Researcher: The target is a KTSC domain-containing protein from Agrilactobacillus composti: MIQLIELKLLSQSGNIVTYEFIVESEQRGQVQYNFESGQYRVEQQTITKYPTSYLVHLIAKLAEFSNLNQFPNSYTIAWY

The starting antibody Fv, numbered sequentially along its heavy (H:) and light (L:) chains, is: VH: QVQLQQSGTELKKPGASVKISCKATGYEFTKYRMEWIKQRPGHGLEWIGEIKPYNGRGNYNENFKGKATFTANTSSNTVYMQLSSLTSEDSAVYYCARKNNPFGLDYWGQGTLVTVSA VL: DIVMTQSQKFMSTSVGDRVSVTCKASQNVELFLAWYQEKPGQSPKTLIYSFDSRSSGVPDRFTGSASGTDFTLTITNVQSEDLAEYFCQQAFQVPLTFGGGTKLEIK

The two are predicted to dock like this:
């Protein structure tokens, strides 16, 4: 079964991007990612209801965006 | 297979500069940051900084600003670190390592020994 | 800066034993903790990332665990090839910082 996180860019200011995320089309939250330092802050109650792999994939994708200096307005993270 | 191949041992005198290379193969070079690590006996491991190969932008540990400079050549999949104004404190093994975003360093080069002696 | 402390610089054990290497972070690192193994004459190798995830090819006798800011690498059924120095590292924020290392000696 494919697991999903949907992303929507909310803002980019200074060194921080903010994305809304939707886990499995069910739970919404926000993540702020500092694309210089790699630090992040995640709205917590949403993603912690799911296996750790969801947080791992969310942050790994944001890091990839940072490494490419490309922050899409929307993106769907999918894995098995 | 991911591999990081570093340039060979360097023998230098104080005041000189050295440029260490790290050639990456087996992955999409621009999708990962490359980290540089200093290891001296008895001093453990120190993070020198990192480079984004996509745009060549470096992020340096404050302790190494002015000492280390990173560059990247995306046509050869190679990153470089130059150390300037060498002193005996710069004698160390230097590693490049790929950052497995954001979780740690998943592949390491073999290390480059730099020896600075009068 | 986040300080990573490995209070035990040396540990001695025997083949077949169980040993635990500890590492303490000075602040929350959101479980982004890695363990590296450096065998004599070799470059470091990643054992564990995300505090408890084994890298490819790492035997299951290596396990990582966490309690708050206290992190533990446990080696069961120690083998002679486990003679190495073990380093923790936080991967949460720059500057990335390492523990001072723990040298494991096999009797």
């Amino acid at each position: 079964m494919i697991q999903l996180i949907e992303l929507k860019l909310l803002s980019q200011s200074g060194n921080i991007v903010t994305y809304e995320f939707i886990v499995e089309s069910e739970q919404r939250g926000q993540v702020q990612y500092n694309f210089e330092s790699g630090q992040y802050r995640v709205e917590q109650q949403t993603i912690t209801k799911y296996p750790t792999s969801y947080l791992v994939h969310l942050i790994a994708k944001l890091a990839e965006f940072s490494n490419l200096n490309q922050f899409p307005n929307s993106y769907t993270i999918a894995w098995y | 297979q991911v591999q990081l191949q570093q340039s060979g041992t360097e023998l230098k005198k104080p005041g000189a500069s050295v440029k260490i290379s790290c050639k990456a193969t087996g992955y999409e070079f621009t999708k990962y940051r490359m980290e540089w690590i200093k290891q001296r006996p008895g001093h453990g491991l120190e993070w020198i900084g990192e480079i984004k190969p996509y745009n060549g932008r470096g992020n340096y540990n404050e302790n190494f600003k002015g000492k280390a400079t990173f560059t990247a050549n995306t046509s050869s999949n190679t990153v470089y670190m130059q150390l300037s104004s060498l002193t005996s404190e710069d004698s160390a093994v230097y590693y490049c390592a790929r950052k497995n975003n954001p979780f740690g360093l998943d592949y390491w080069g073999q290390g480059t020994l730099v020896t600075v002696s009068a | 800066d986040i300080v990573m402390t490995q209070s035990q610089k040396f540990m001695s054990t025997s083949v077949g034993d169980r040993v635990s290497v500890t590492c303490k972070a000075s602040q929350n690192v959101e479980l982004f903790l890695a363990w590296y193994q450096e065998k004599p004459g070799q470059s470091p190798k990643t054992l564990i990332y995300s505090f408890d995830s084994r890298s490819s090819g790492v035997p299951d006798r290596f396990t990582g665990s966490a309690s708050g800011t206290d992190f533990t690498l446990t080696i069961t059924n120690v083998q002679s090839e486990d003679l190495a120095e073990y380093f923790c590292q936080q991967a949460f924020q720059v500057p990335l910082t390492f523990g001072g290392g723990t040298k494991l000696e096999i009797k």

Modeller: All structures and binding outcomes here are computed, not measured.

Researcher: What does H:Arg33Lys do?

Modeller: It scores below the starting sequence. H:Arg33 hydrogen-bonds to target Ser66, Asn67 and the backbone of Phe35 and Glu36, while the lysine variant has no reliable pose. Since the charge is conserved, arginine's branched array of donors is probably what matters.

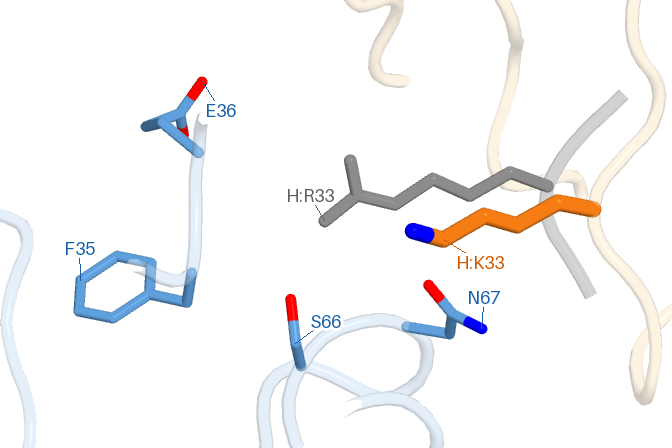
H:Arg33Lys is overlaid on the parent pose beside target Phe35, Glu36, Ser66 and Asn67, with the old side chain gray, the new orange and target residues blue. Throughout, dashed lines are the polar contacts of just the one model drawn; a bond that most other predictions lack is treated as absent in the text.

Researcher: And H:Arg33Trp + H:Tyr54Ile + H:Pro102Val + L:Phe92Leu?

Modeller: The combination is predicted to be deleterious, and its placement is uncertain. It replaces the same arginine, along with residues resting against target Leu68, Asn69 and Ile59. Losing the arginine may be enough, but the effects cannot be separated.

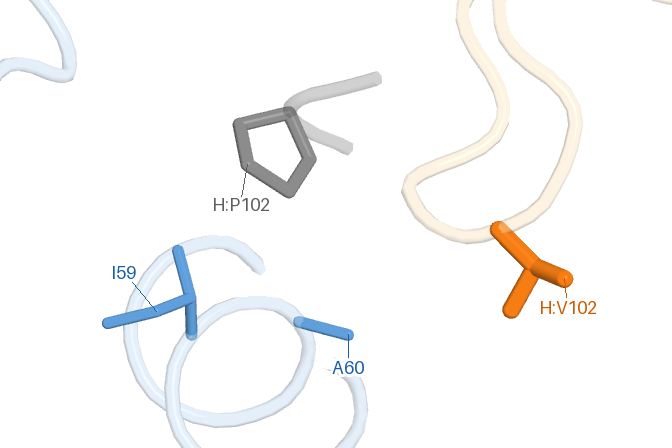
H:Pro102Val is overlaid on the parent pose near target Ile59 and Ala60.

Researcher: How does L:Phe32Glu fare?

Modeller: It scores above the parent sequence and replaces it. Phenylalanine only lies against target Tyr40; glutamate keeps that contact and adds a hydrogen bond. This suggests that the tyrosine suits a polar partner.

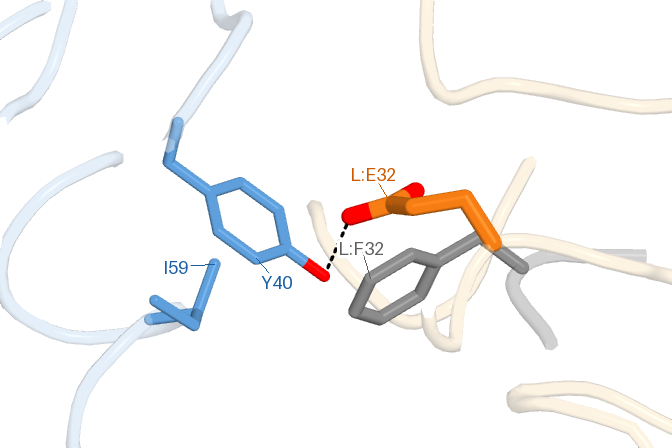
L:Phe32Glu is shown with target Tyr40 and Ile59.

Researcher: What about L:Gln93Ala?

Modeller: It is predicted to be neutral, so glutamine stays. Both residues touch target Gln39, and the longer side chain apparently adds little.

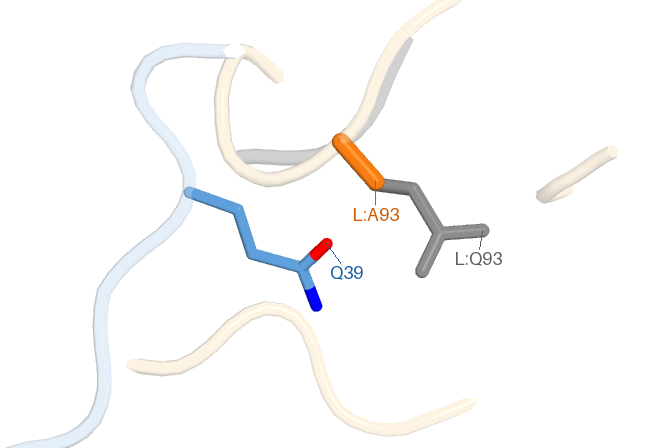
L:Gln93Ala appears beside target Gln39.

Researcher: And L:Val94Ala?

Modeller: This variant scores about level with the parent sequence and is not kept. Valine only grazes target Ser37 and Gln39, so there seems little to lose when alanine makes no lasting contact.

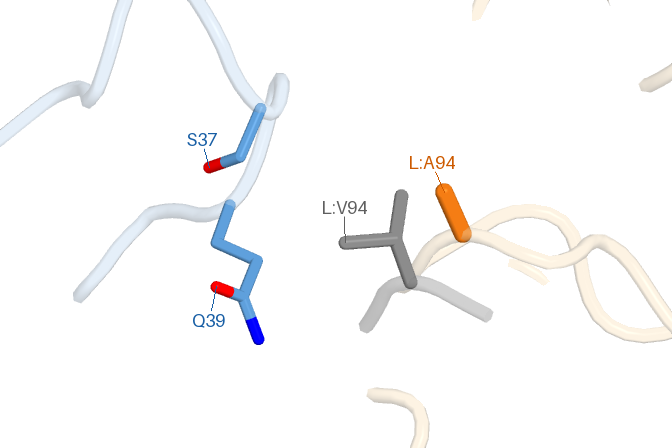
L:Val94Ala is shown with target Ser37 and Gln39.

Researcher: What happens with L:Glu32Leu?

Modeller: The prediction is deleterious. Leucine's side chain cannot reproduce glutamate's hydrogen bond to target Tyr40, and no dependable pose emerges. With phenylalanine also trailing glutamate, hydrophobic contact alone looks less suitable here.

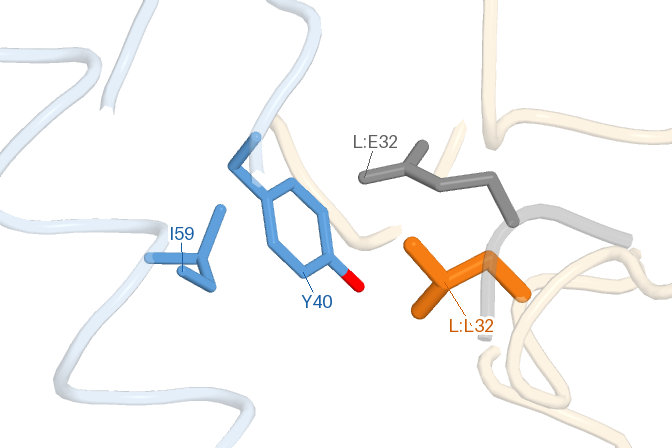
L:Glu32Leu appears with target Tyr40 and Ile59.

Researcher: How about L:Phe92Tyr?

Modeller: It comes out neutral, and phenylalanine remains. Tyrosine preserves the contact with target Tyr40, hydrogen-bonds to its backbone and also reaches Gln39. The contacts do not explain why these additions bring no gain.

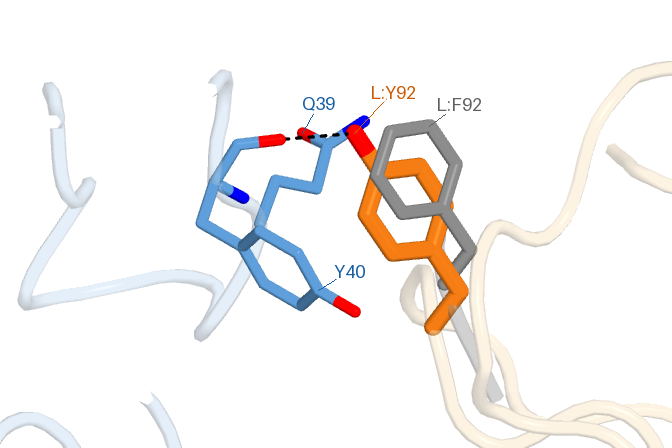
L:Phe92Tyr is drawn beside target Gln39 and Tyr40.

Researcher: What does H:Tyr54Val do?

Modeller: It is predicted to be beneficial and joins the parent sequence. In CDR-H2, tyrosine covers target Leu68 and Asn69, whereas valine touches only Leu68. A compact hydrophobic group may fit that leucine more comfortably, though the contacts alone do not account for the improvement.

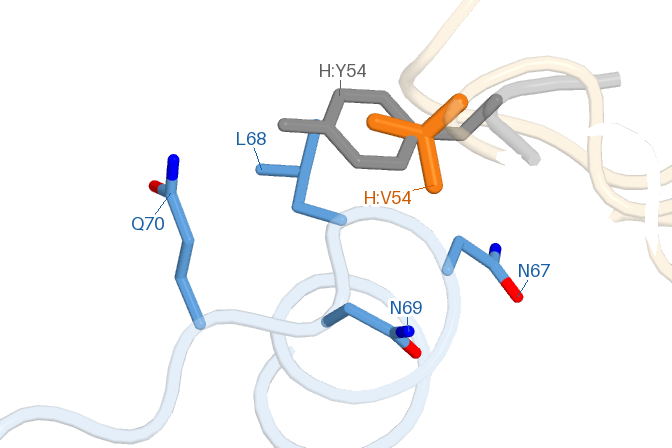
H:Tyr54Val is shown with target Asn67, Leu68, Asn69 and Gln70.

Researcher: And H:Val54Ala + L:Leu31Tyr?

Modeller: That pair scores below the parent sequence. Alanine merely brushes target Leu68, where valine sits closely. In CDR-L1, tyrosine gives up leucine's contacts with target Leu55 and Val56 and just skims Thr52. Both sites lose hydrophobic packing, so either could be responsible.

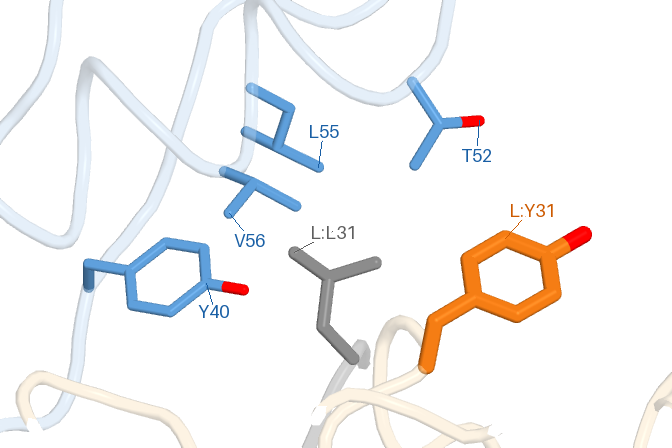
L:Leu31Tyr appears with target Tyr40, Thr52, Leu55 and Val56.

Researcher: What about H:Asn101Phe?

Modeller: It is predicted to be deleterious. The ring retains asparagine's contact with target Ala63 and adds Gly38, so lost packing is not the explanation. Perhaps this CDR-H3 position accommodates bulk poorly.

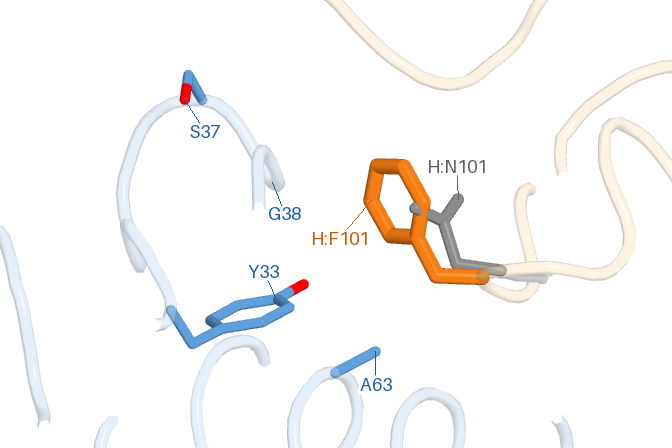
H:Asn101Phe is drawn with target Tyr33, Ser37, Gly38 and Ala63.

Researcher: How does H:Lys52Pro + H:Asn101Ile + H:Pro102Ile + L:Glu32Leu fare?

Modeller: It scores far below the parent sequence and cannot be placed reliably. H:Lys52 had supplied a salt bridge to target Glu36 and hydrogen bonds to the Phe35 and Ser66 backbone, which proline cannot make. The CDR-H3 mutations alter residues facing target Val56, Ile59, Ala60 and Ala63. Only L:Glu32Leu is separately shown to be unfavorable.

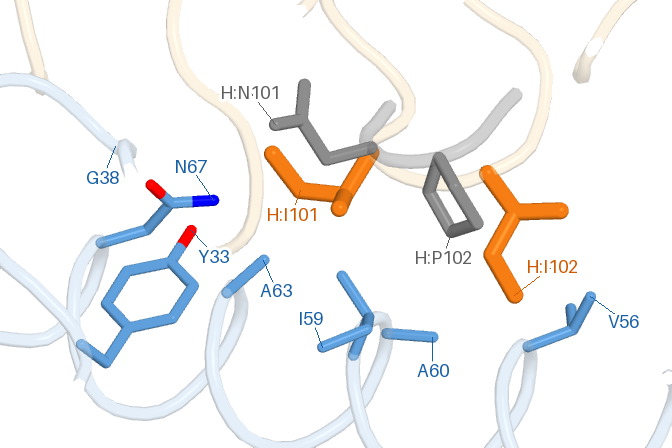
H:Asn101Ile + H:Pro102Ile is overlaid on the parent pose near target Val56, Ile59, Ala60 and Ala63.

Researcher: And H:Arg57Tyr + H:Phe103Ile?

Modeller: Together they are predicted to be deleterious. Tyrosine trades arginine's salt bridge with target Glu36 for a hydrogen bond and packing, while isoleucine loses phenylalanine's contact with target Val56. The cost could come from the missing charge, the shorter reach or both.

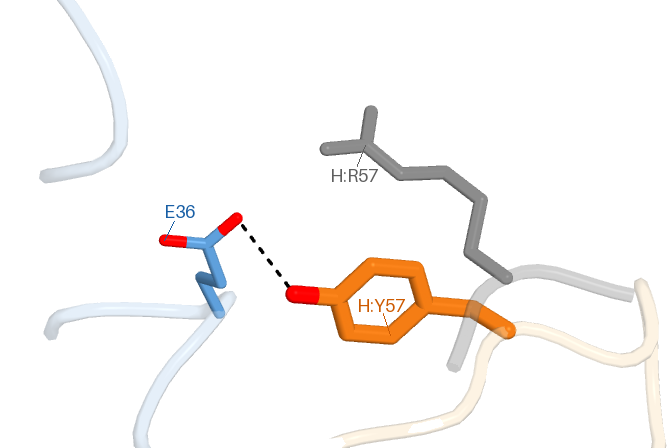
H:Arg57Tyr is shown beside target Glu36.

Researcher: What happens with H:Lys31Arg + H:Pro53Leu + L:Leu31Phe + L:Val94Ile?

Modeller: This variant scores above the parent sequence, and all four mutations carry forward. H:Arg31 keeps lysine's contacts with target Asn67 and Leu68 and adds a salt bridge to Glu64. L:Phe31 extends the packing on target Leu55 and Val56 to Ile59. L:Ile94 meets target Ser37 as valine does, and neither residue at H:53 makes a lasting contact. The salt bridge and wider hydrophobic coverage are plausible contributors, but neither is isolated.

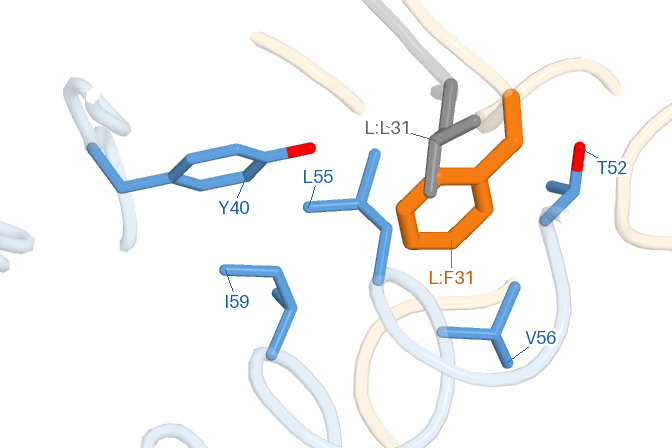
L:Leu31Phe appears with target Tyr40, Thr52, Leu55, Val56 and Ile59.

Researcher: What does L:Phe31Asp do?

Modeller: It scores below the parent sequence. Aspartate leaves target Leu55, Val56 and Ile59 and only grazes Gln44, while neighboring L:Glu32 loses its hydrogen bond to target Tyr40. A short, charged side chain is probably a poor match for that hydrophobic helix face.

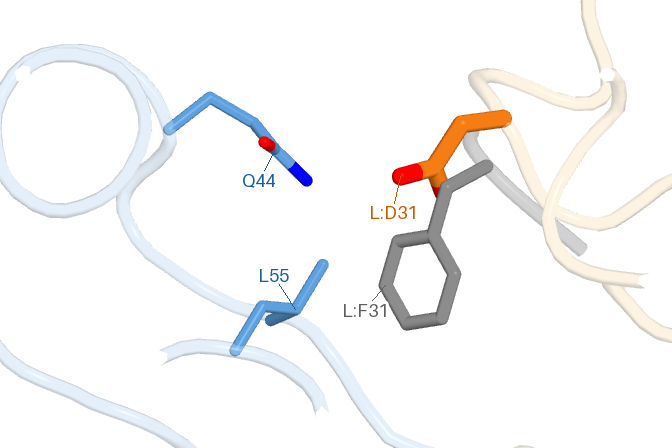
L:Phe31Asp is shown near target Gln44 and Leu55, with the parent binder overlaid on the variant's pose.

Researcher: How about H:Thr30Ile + H:Asn101Thr?

Modeller: The pair is predicted to be beneficial and is kept. H:Ile30 settles against target Leu68, which threonine hardly reaches, and H:Thr101 maintains the contact with target Ala63. Elsewhere, L:Glu30 gains a hydrogen bond to target Gln44, and H:Pro102 shifts from target Ile59 to Val56, which H:Phe103 releases. Better coverage of Leu68 may help, but neither mutation can take sole credit.

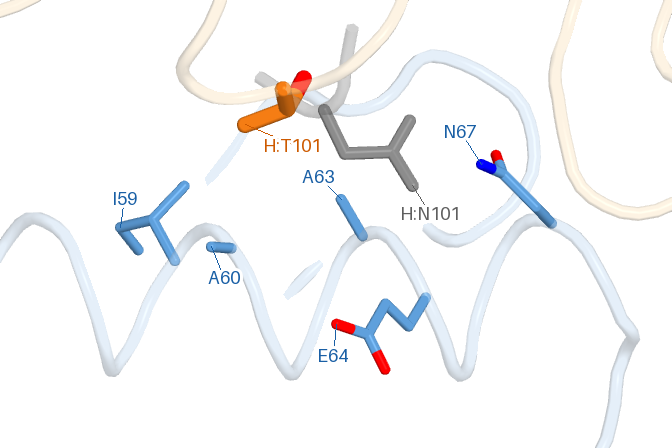
H:Asn101Thr is drawn with target Ile59, Ala60, Ala63, Glu64 and Asn67.

Researcher: Which design is best overall?

Modeller: That variant, which scores far above the start and has a confidently predicted interface: VH: QVQLQQSGTELKKPGASVKISCKATGYEFIRYRMEWIKQRPGHGLEWIGEIKLVNGRGNYNENFKGKATFTANTSSNTVYMQLSSLTSEDSAVYYCARKNTPFGLDYWGQGTLVTVSA VL: DIVMTQSQKFMSTSVGDRVSVTCKASQNVEFELAWYQEKPGQSPKTLIYSFDSRSSGVPDRFTGSASGTDFTLTITNVQSEDLAEYFCQQAFQIPLTFGGGTKLEIK

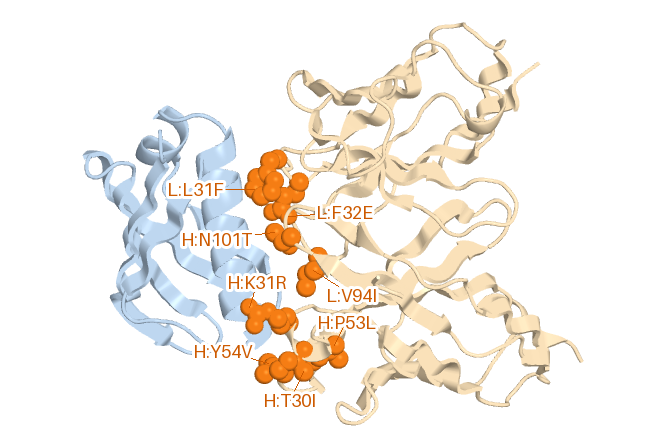
The final complex shows the target in pale blue and the binder in pale orange, with side chains that differ from the start as orange spheres.

Researcher: What does this target want from a binder?

Modeller: The predictions favor a polar network around target Phe35, Glu36, Ser66 and Asn67, supplied by H:Arg33 and H:Lys52, with H:Asn55, H:Arg57 and H:Asn59 also meeting Glu36. At target Tyr40, they favor hydrogen bonding from L:Glu32.

Hydrophobic surfaces are best matched in kind: L:Phe31 on target Leu55, Val56 and Ile59, H:Pro102 on Val56 and Ala60, and the branched H:Val54 and H:Ile30 on Leu68. A small residue such as H:Thr101 appears to suit target Ala63.

The predictions argue against replacing H:Arg33, even with lysine, and against aspartate at L:31, leucine or phenylalanine at L:32, and phenylalanine at H:101. The single mutations at L:92, L:93 and L:94 change little, even when they add a hydrogen bond.